Target, a DUF5063 domain-containing protein from Acidobacteriota: MTREEIRRSIEFFMDVILGDHPVDEREKKLSFALDRLAIAFHFADYDFDETEYPEAVTTDYSTLRERVAANFPNLGLYNVVLEINEKLGEDVLGTGDAIDDICDIAGHMEEVLWCWENTSIDDALWRFKEPYSWHWGKHLRDLQSCLFEKLCG

Starting design, a 67-residue minibinder: DLEELLEEFEELLKEFKKIIKDLYKGLSKADPDEIEEIKEELFELQMLYELVKRMKDKFRRERFRGR

This is the structural model for those sequences.
């Protein structure tokens, strides 16, 4: 997967969640878009750009959540595993929020696209790849599980 | 109150992102004996980010009262 294909995967995700699509097609398109982002992570190699840049211009969370919720009226709360470990039988269940998952991923993706245009491609790819393991990757995997049960279960 | 608290969590998470980038800058300039200390700080800060995010999500649910 090339850097341009990574960018297109991010743009496709943003288009599915905010663009003009029939409501009954959005969940399947979202499922596919998440798969593309997960694949893109494995190819997002970069040379760290230590240059100081201005803060990215992004959509505030409340505005983003309102728009995403309108586009996915049938997504909501679901059960998640808060901690995946080898301690069987412990209560690790929590409450996930599919709209929050989309918004948290989108916040990172919007920042990445802003950096692609306004900083450097290396900086953009760092902002894509680095927070995967500790933030948006968990949201992505939980949301994929939610969508799997809804669409295939 | 709740809305102000949620905004404070958002600003705190933005501050953590800035510190994370500063730690990565430190890694590029670190002596070999400093690298492990910086990696430990980075891991701790990433875990703290997740804790604050979980707290924010918990309070956000109180606001939306959908259940």
């Amino acid at each position: 997967m090339t850097r341009e294909e990574i960018r297109r995967s991010i743009e496709f995700f943003m288009d599915v969640i905010l663009g003009d699509h029939p409501v009954d097609e959005r969940e399947k398109k979202l499922s596919f878009a998440l798969d593309r982002l997960a694949i893109a992570f494995h190819f997002a190699d970069y040379d760290f750009d230590e240059t100081e840049y201005p803060e990215a211009v992004t959509t505030d969370y409340s505005t983003l959540r309102e728009r995403v919720a309108a586009n996915f009226p049938n997504l909501g709360l679901y059960n998640v595993v808060l901690e995946i470990n080898e301690k069987l039988g412990e209560d690790v269940l929590g409450t996930g929020d599919a709209i929050d998952d989309i918004c948290d991923i989108a916040g990172h993706m919007e920042e990445v696209l802003w950096c692609w245009e306004n900083t450097s491609i290396d900086d953009a790819l760092w902002r894509f790849k680095e927070p995967y393991s500790w933030h948006w990757g968990k949201h992505l995997r939980d949301l994929q599980s939610c969508l799997f049960e809804k669409l295939c279960g | 109150d709740l809305e102000e608290l949620l905004e404070e969590f958002e600003e705190l998470l933005k501050e953590f992102k800035k510190i994370i980038k500063d730690l990565y800058k430190g890694l590029s300039k670190a002596d070999p004996d400093e690298i492990e200390e910086i990696k430990e700080e980075l891991f701790e800060l990433q875990m703290l980010y997740e804790l604050v995010k979980r707290m924010k999500d918990k309070f956000r649910r109180e606001r939306f009262r959908g259940r």

The site combines exposed aromatic residues of the target (F48, Y61, W126, W134, H135) with many acidic ones (E50, E52, E83, D97, D100, D104, D123, E130). The binder's first helix lies along target F48 and W126, and its second runs from target W134 toward D97 and Y61. All structures are computed, and every statement about binding is a prediction from a modeled interface, not a measurement.

## Mutant 1

As a result of Y24->D, predicted affinity toward the target is lost. Binder Y24, in the first helix, rests against target F48, W126 and E130 and hydrogen-bonds to E130. The mutant cannot be placed reliably, probably because aspartate removes the ring and brings a negative charge toward E130.

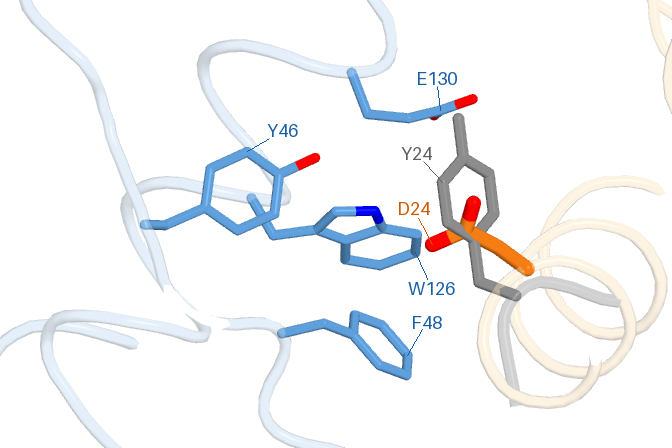
Y24->D overlaid on the earlier pose near target F48, W126 and E130, with the old side chain gray, the new one orange and target residues blue. Each close-up shows one of several predicted models, with close polar atoms joined by dashes; the text goes by what most predictions agree on, which may be fewer bonds.

## Mutant 2

Mutant K21->M/Y24->W/R61->T/R67->D; predicted binding diminished. No dependable pose emerges. The edits remove the salt bridges from binder K21 to target D123 and from binder R61 to target D97, enlarge the ring at 24, and acidify a tail position with no stable contact. Their effects cannot be separated.

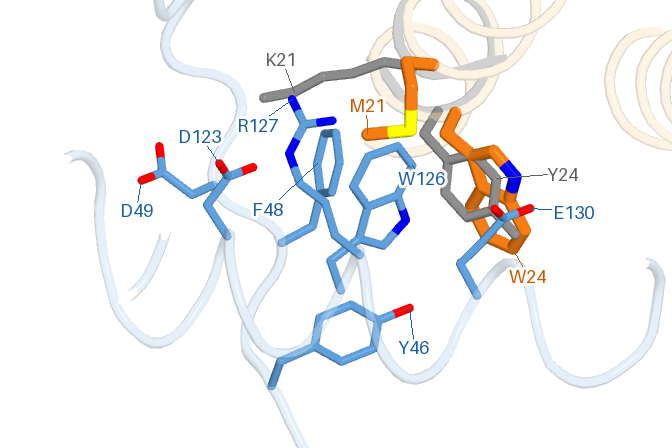
K21->M and Y24->W overlaid on the earlier pose near target F48, D123, W126 and E130.

## Mutant 3

The verdict on K17->M/R61->I is improved predicted binding. Binder K17 only grazes target E111, whereas methionine reaches W126. Binder I61 trades the salt bridge with target D97 for close contact with T95 and D97. Added nonpolar contact may explain the gain, although the pose also shifts and hydrogen bonds rearrange. This mutant becomes the running best.

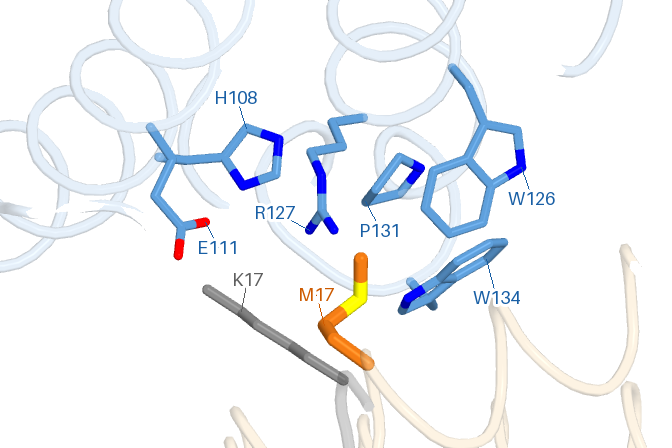
K17->M near target E111, W126 and W134.

## Mutant 4

As a result of K21->M/Q46->Y, much predicted affinity is lost, and the pose becomes uncertain. Binder K21 lies across target F48 and W126, bonding to D123 and the T51 backbone; methionine can mimic its hydrocarbon stem but not its charged tip. Tyrosine at binder 46 adds bulk beside target W134, so either edit could be responsible.

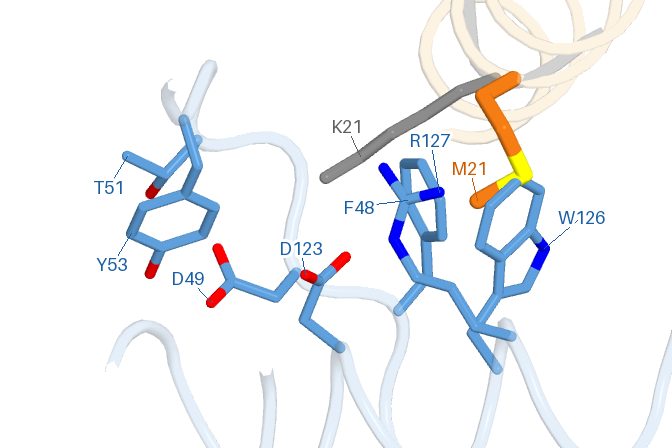
K21->M overlaid on the earlier pose near target F48, T51, D123 and W126.

## Mutant 5

Mutant F64->Y; predicted binding greatly enhanced. Near the end of the binder's second helix, F64 touches target R65, while Y64 touches both R65 and Y61. The hydroxyl plausibly suits this partly polar surface and helps seat the ring, though no new hydrogen bond appears. The edit is carried forward.

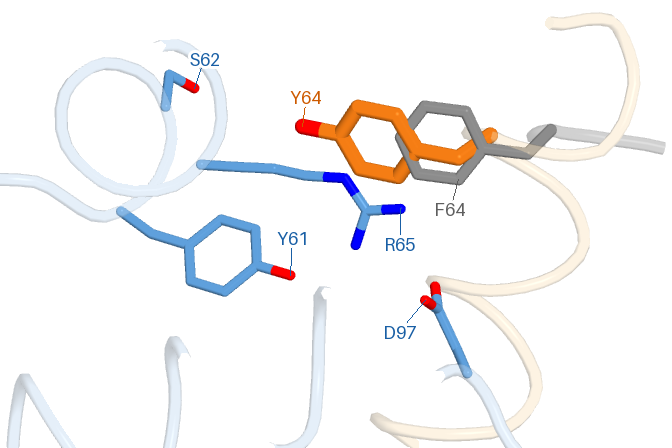
F64->Y beside target Y61 and R65.

## Mutant 6

The verdict on R54->L is sharply reduced predicted binding. Binder R54, in the second helix, forms a salt bridge with target E83, and leucine finds no lasting partner. Binder R60 also loses its bridge to target D104, and binder Y64 leaves target Y61. The charge pair appears to help hold this helix in place.

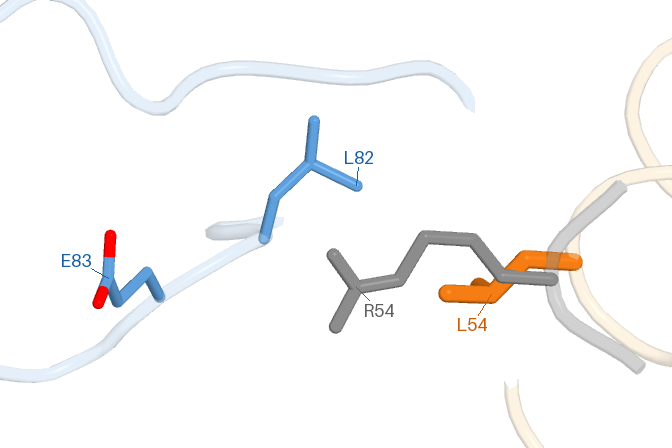
R54->L beside target L82 and E83.

## Mutant 7

As a result of K25->N/Q46->W, much predicted affinity is lost. Binder N25 gives up lysine's salt bridge to target E52 and hydrogen-bonds to target E50. Binder W46 extends beyond target W134 to W126, R127, E130 and P131, but in a different pose. A broader footprint for one side chain need not mean a better overall fit.

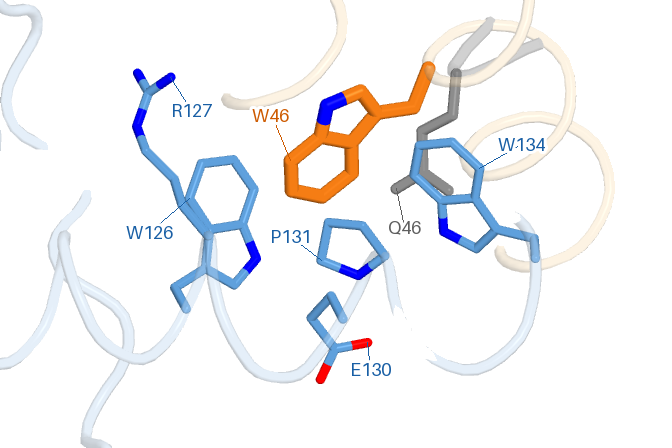
Q46->W near target W126, E130, P131 and W134, with the old binder overlaid on the new pose.

## Mutant 8

Mutant Y24->L/R60->L; predicted binding greatly diminished. The model finds no convincing placement. The binder loses both its ring against target F48 and W126 and the arginine that touches target Y61 and pairs with D100 and D104. Leucine supplies neither a flat face nor a charge, and either loss may matter.

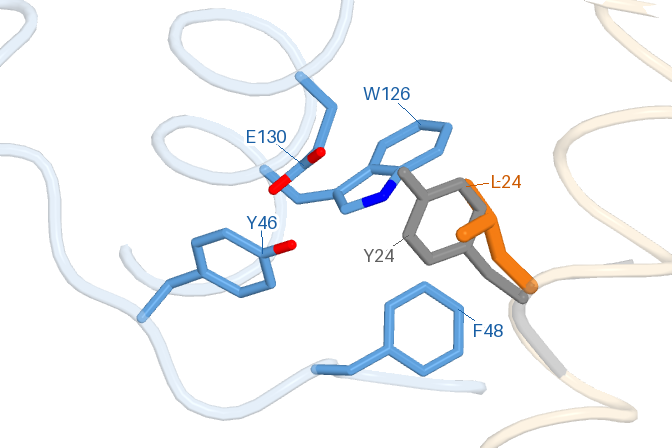
Y24->L overlaid on the earlier pose near target F48, W126 and E130.

## Mutant 9

The verdict on K21->Y is sharply reduced predicted binding. Binder Y21 retains the contacts with target F48 and W126 and the hydrogen bond to the T51 backbone, but not the salt bridge to D123. Binder K29 and R60 lose salt bridges too. This lone edit suggests that position 21 needs lysine's charge, its slender shape, or both.

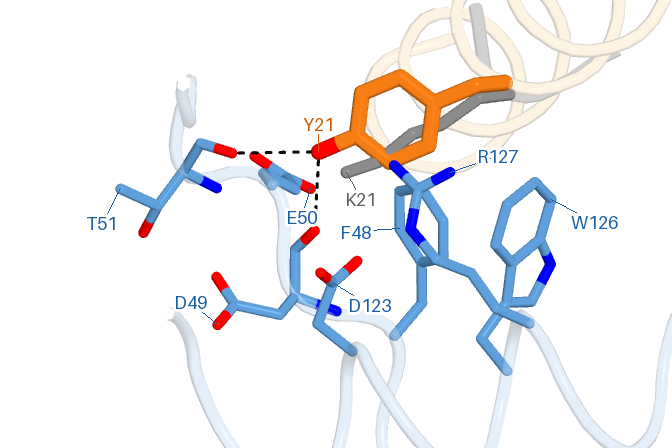
K21->Y among target F48, T51, D123 and W126.

## Mutant 10

As a result of K14->Y/M17->F, much predicted affinity is lost, and no reliable pose remains. Binder K14 only skims target E55, while M17 fits against W126 and W134. Rigid rings may be hard to accommodate along this face of the first helix, but neither edit is tested alone.

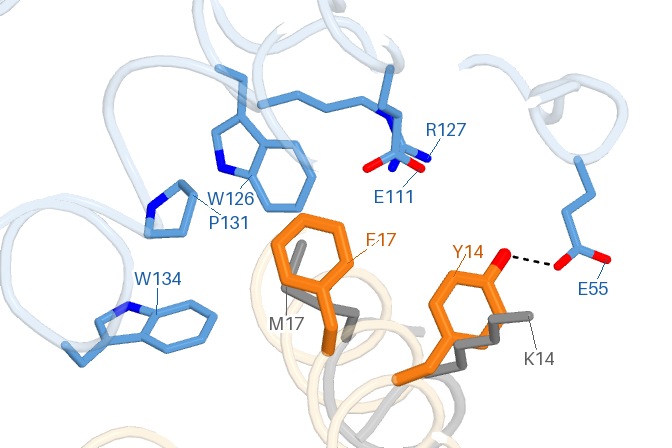
M17->F and K14->Y near target E55, W126 and W134.

## Mutant 11

Mutant E3->P/D57->E; predicted binding diminished. Binder position 3 has no stable target contact with either residue. Binder D57 sits near the like charges of target D100 and D104; in a shifted pose, E57 contacts L82 and T95 and pairs with K138, but approaches D142. Binder R60 and Y64 both leave target Y61, which may outweigh the new contacts.

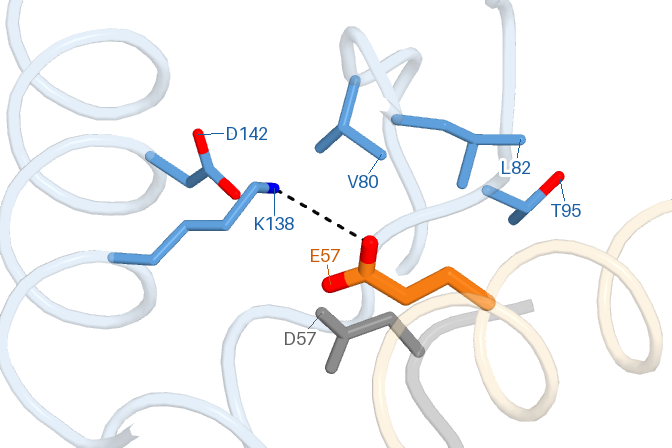
D57->E near target L82, T95, K138 and D142, with the old binder overlaid on the new pose.

## Mutant 12

The verdict on M47->Q/E50->K is improved predicted binding. Binder 47 stays clear of the target, and binder 50 leans on target W134 before and after. Lysine may better suit an aromatic ring on an acidic surface, but the contacts do not clearly explain the gain. Both edits enter the running best.

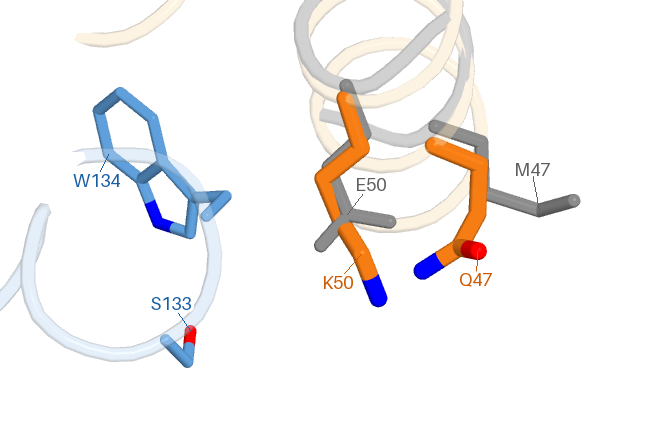
E50->K and M47->Q near target S133 and W134.

## Mutant 13

As a result of Y24->F, predicted affinity is neither gained nor lost to any clear degree. Binder F24 keeps the contacts with target F48, W126 and E130 without the hydrogen bond to E130. The ring thus seems to matter more than the hydroxyl. The running best is unchanged.

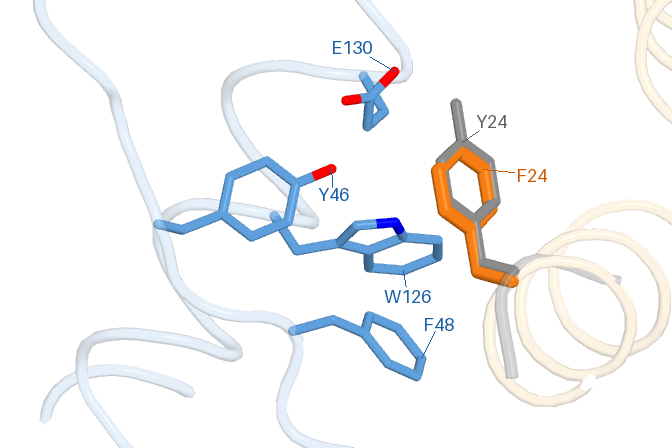
Y24->F against target F48, W126 and E130.

## Mutant 14

Mutant I20->L/Y24->F/K53->D/R65->H; predicted binding enhanced. Binder L20 stays on target W134, which F24 now also reaches. Binder H65, replacing a marginal contact, touches target L77 and hydrogen-bonds to target R65 and D97. Binder D53 keeps a hydrogen bond to target H139 but faces the like charge of D104, which binder K56 now pairs with. No single edit can be credited, and all are carried forward.

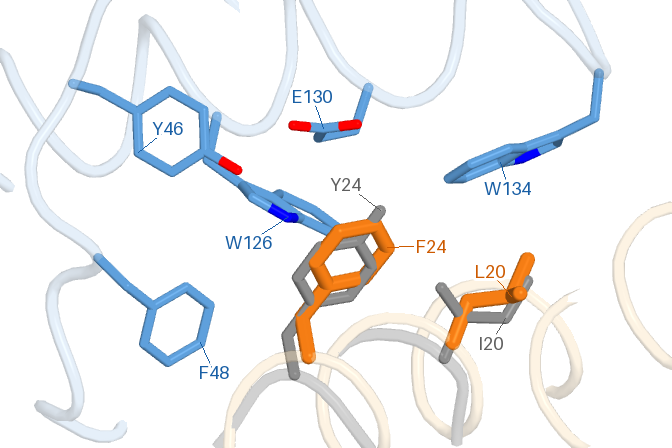
Y24->F and I20->L near target F48, W126, E130 and W134.

## Mutant 15

The verdict on I38->V/Q46->A is sharply reduced predicted binding. Binder 38 has no stable target contact either way, and A46 still touches target W134. Yet the pose shifts, separating binder K21 from target F48 and D123 and bringing binder E10 near the acidic D100 and D104. The local contacts do not explain this movement.

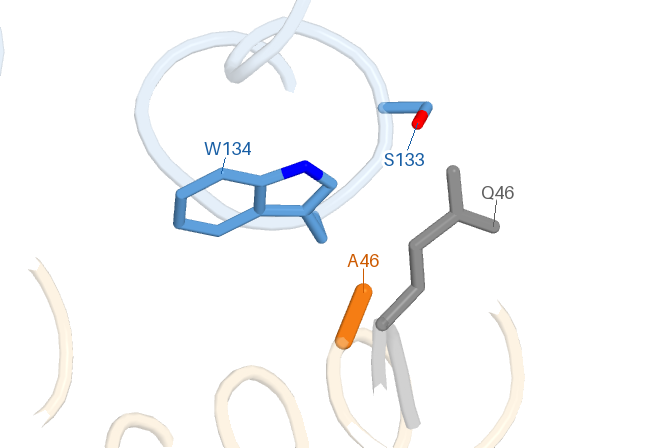
Q46->A beside target S133 and W134.

## Mutant 16

As a result of M17->W/K50->Y, predicted affinity is lost. Binder W17 adds target H108 and W126 to methionine's contacts with P131 and W134. Binder Y50 leaves target W134 to hydrogen-bond with the L82 backbone, and binder F24 also loses W134. The larger rings may disturb the fit around that tryptophan.

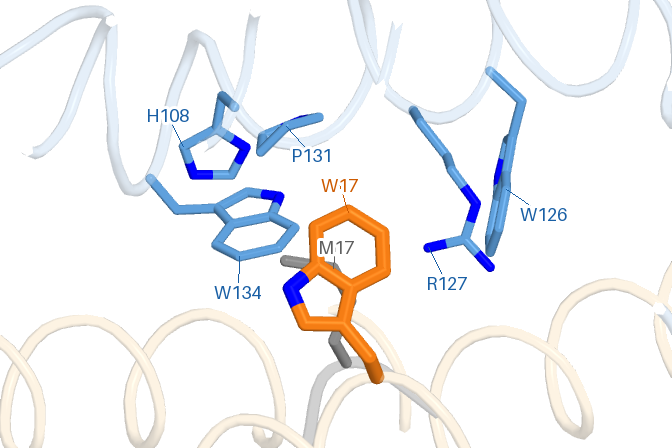
M17->W among target H108, W126, P131 and W134.

## Mutant 17

Mutant K29->N/Q46->A; predicted binding essentially preserved. Binder N29 replaces a salt bridge to target E50 with a hydrogen bond, and A46 remains against target W134. Alanine is tolerated here, which points to I38->V, or its combination with Q46->A, as the trouble in mutant 15. Neither edit is retained.

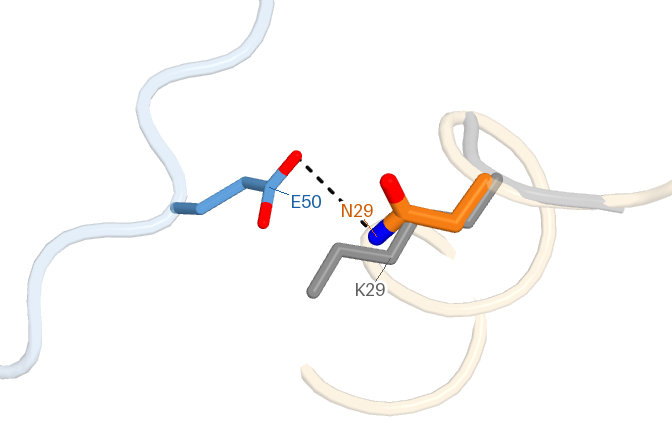
K29->N beside target E50.

## Mutant 18

The verdict on M17->A/F24->Y/K29->E/Y49->E is reduced predicted binding. Binder A17 loses target P131 and W134, and Y24 no longer reaches W134. Binder E29 faces target E50, while binder E49 loses target H135 and approaches E130. Lost nonpolar contact and charge repulsion are both plausible causes.

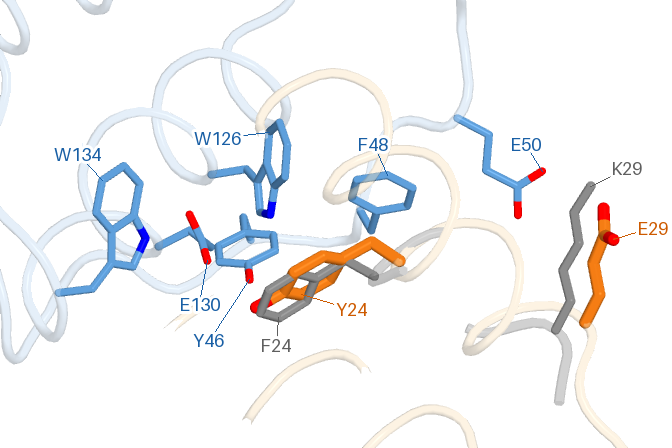
F24->Y and K29->E near target F48, E50, W126 and E130.

## Mutant 19

As a result of K29->N, predicted affinity is neither gained nor lost appreciably. Binder N29 again hydrogen-bonds to target E50, as does binder S28, apparently making up for the salt bridge. The running best stands.

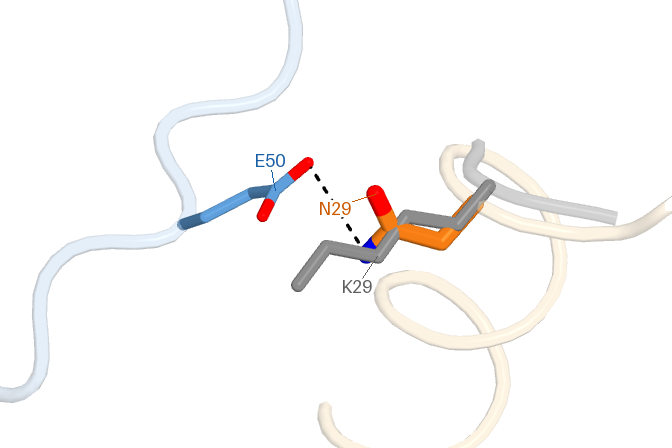
K29->N next to target E50.

## The resulting design

The best design overall is mutant 14: DLEELLEEFEELLKEFMKILKDLFKGLSKADPDEIEEIKEELFELQQLYKLVDRMKDKFRIERYHGR

It carries K17->M/I20->L/Y24->F/M47->Q/E50->K/K53->D/R61->I/F64->Y/R65->H. Its modeled interface is confident, and its predicted binding is far better than that of the starting design.

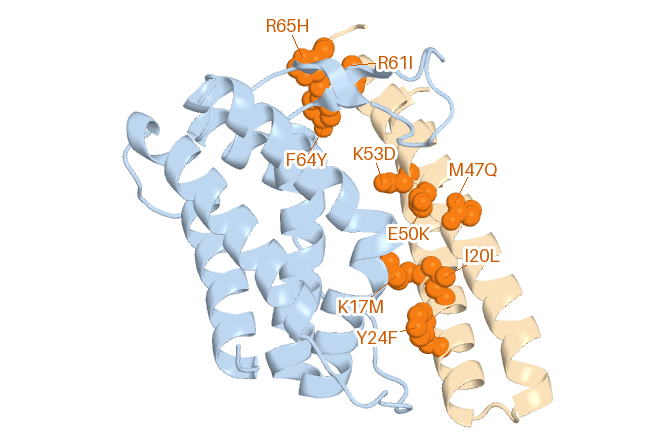
The final complex, with the target pale blue, the binder pale orange and side chains that differ from the start as orange spheres.

On the binder's first helix, the predictions favor phenylalanine or tyrosine at 24 against target F48 and W126, and lysine at 21, which covers the same rings and reaches D123. Binder M17, L20, Y49 and K50 gather around target W134, although their individual contributions are not isolated. Binder 29 accepts either lysine or asparagine opposite target E50.

On the second helix, they favor arginine at 54 for target E83 and tyrosine over phenylalanine at 64 for target Y61 and R65. The best design also sets binder R60 against target D100 and D104, and binder I61 and H65 over target L77 and D97.

The predictions argue against removing the positive charge at binder 21 or 54 and against aspartate at 24. More tentatively, since these edits come in groups, they disfavor large rings at binder 17 and 46, acids at 29 and 49, and shortening I38. The preferred binder covers the target's exposed rings with moderately sized side chains and places long, basic ones at the surrounding acids.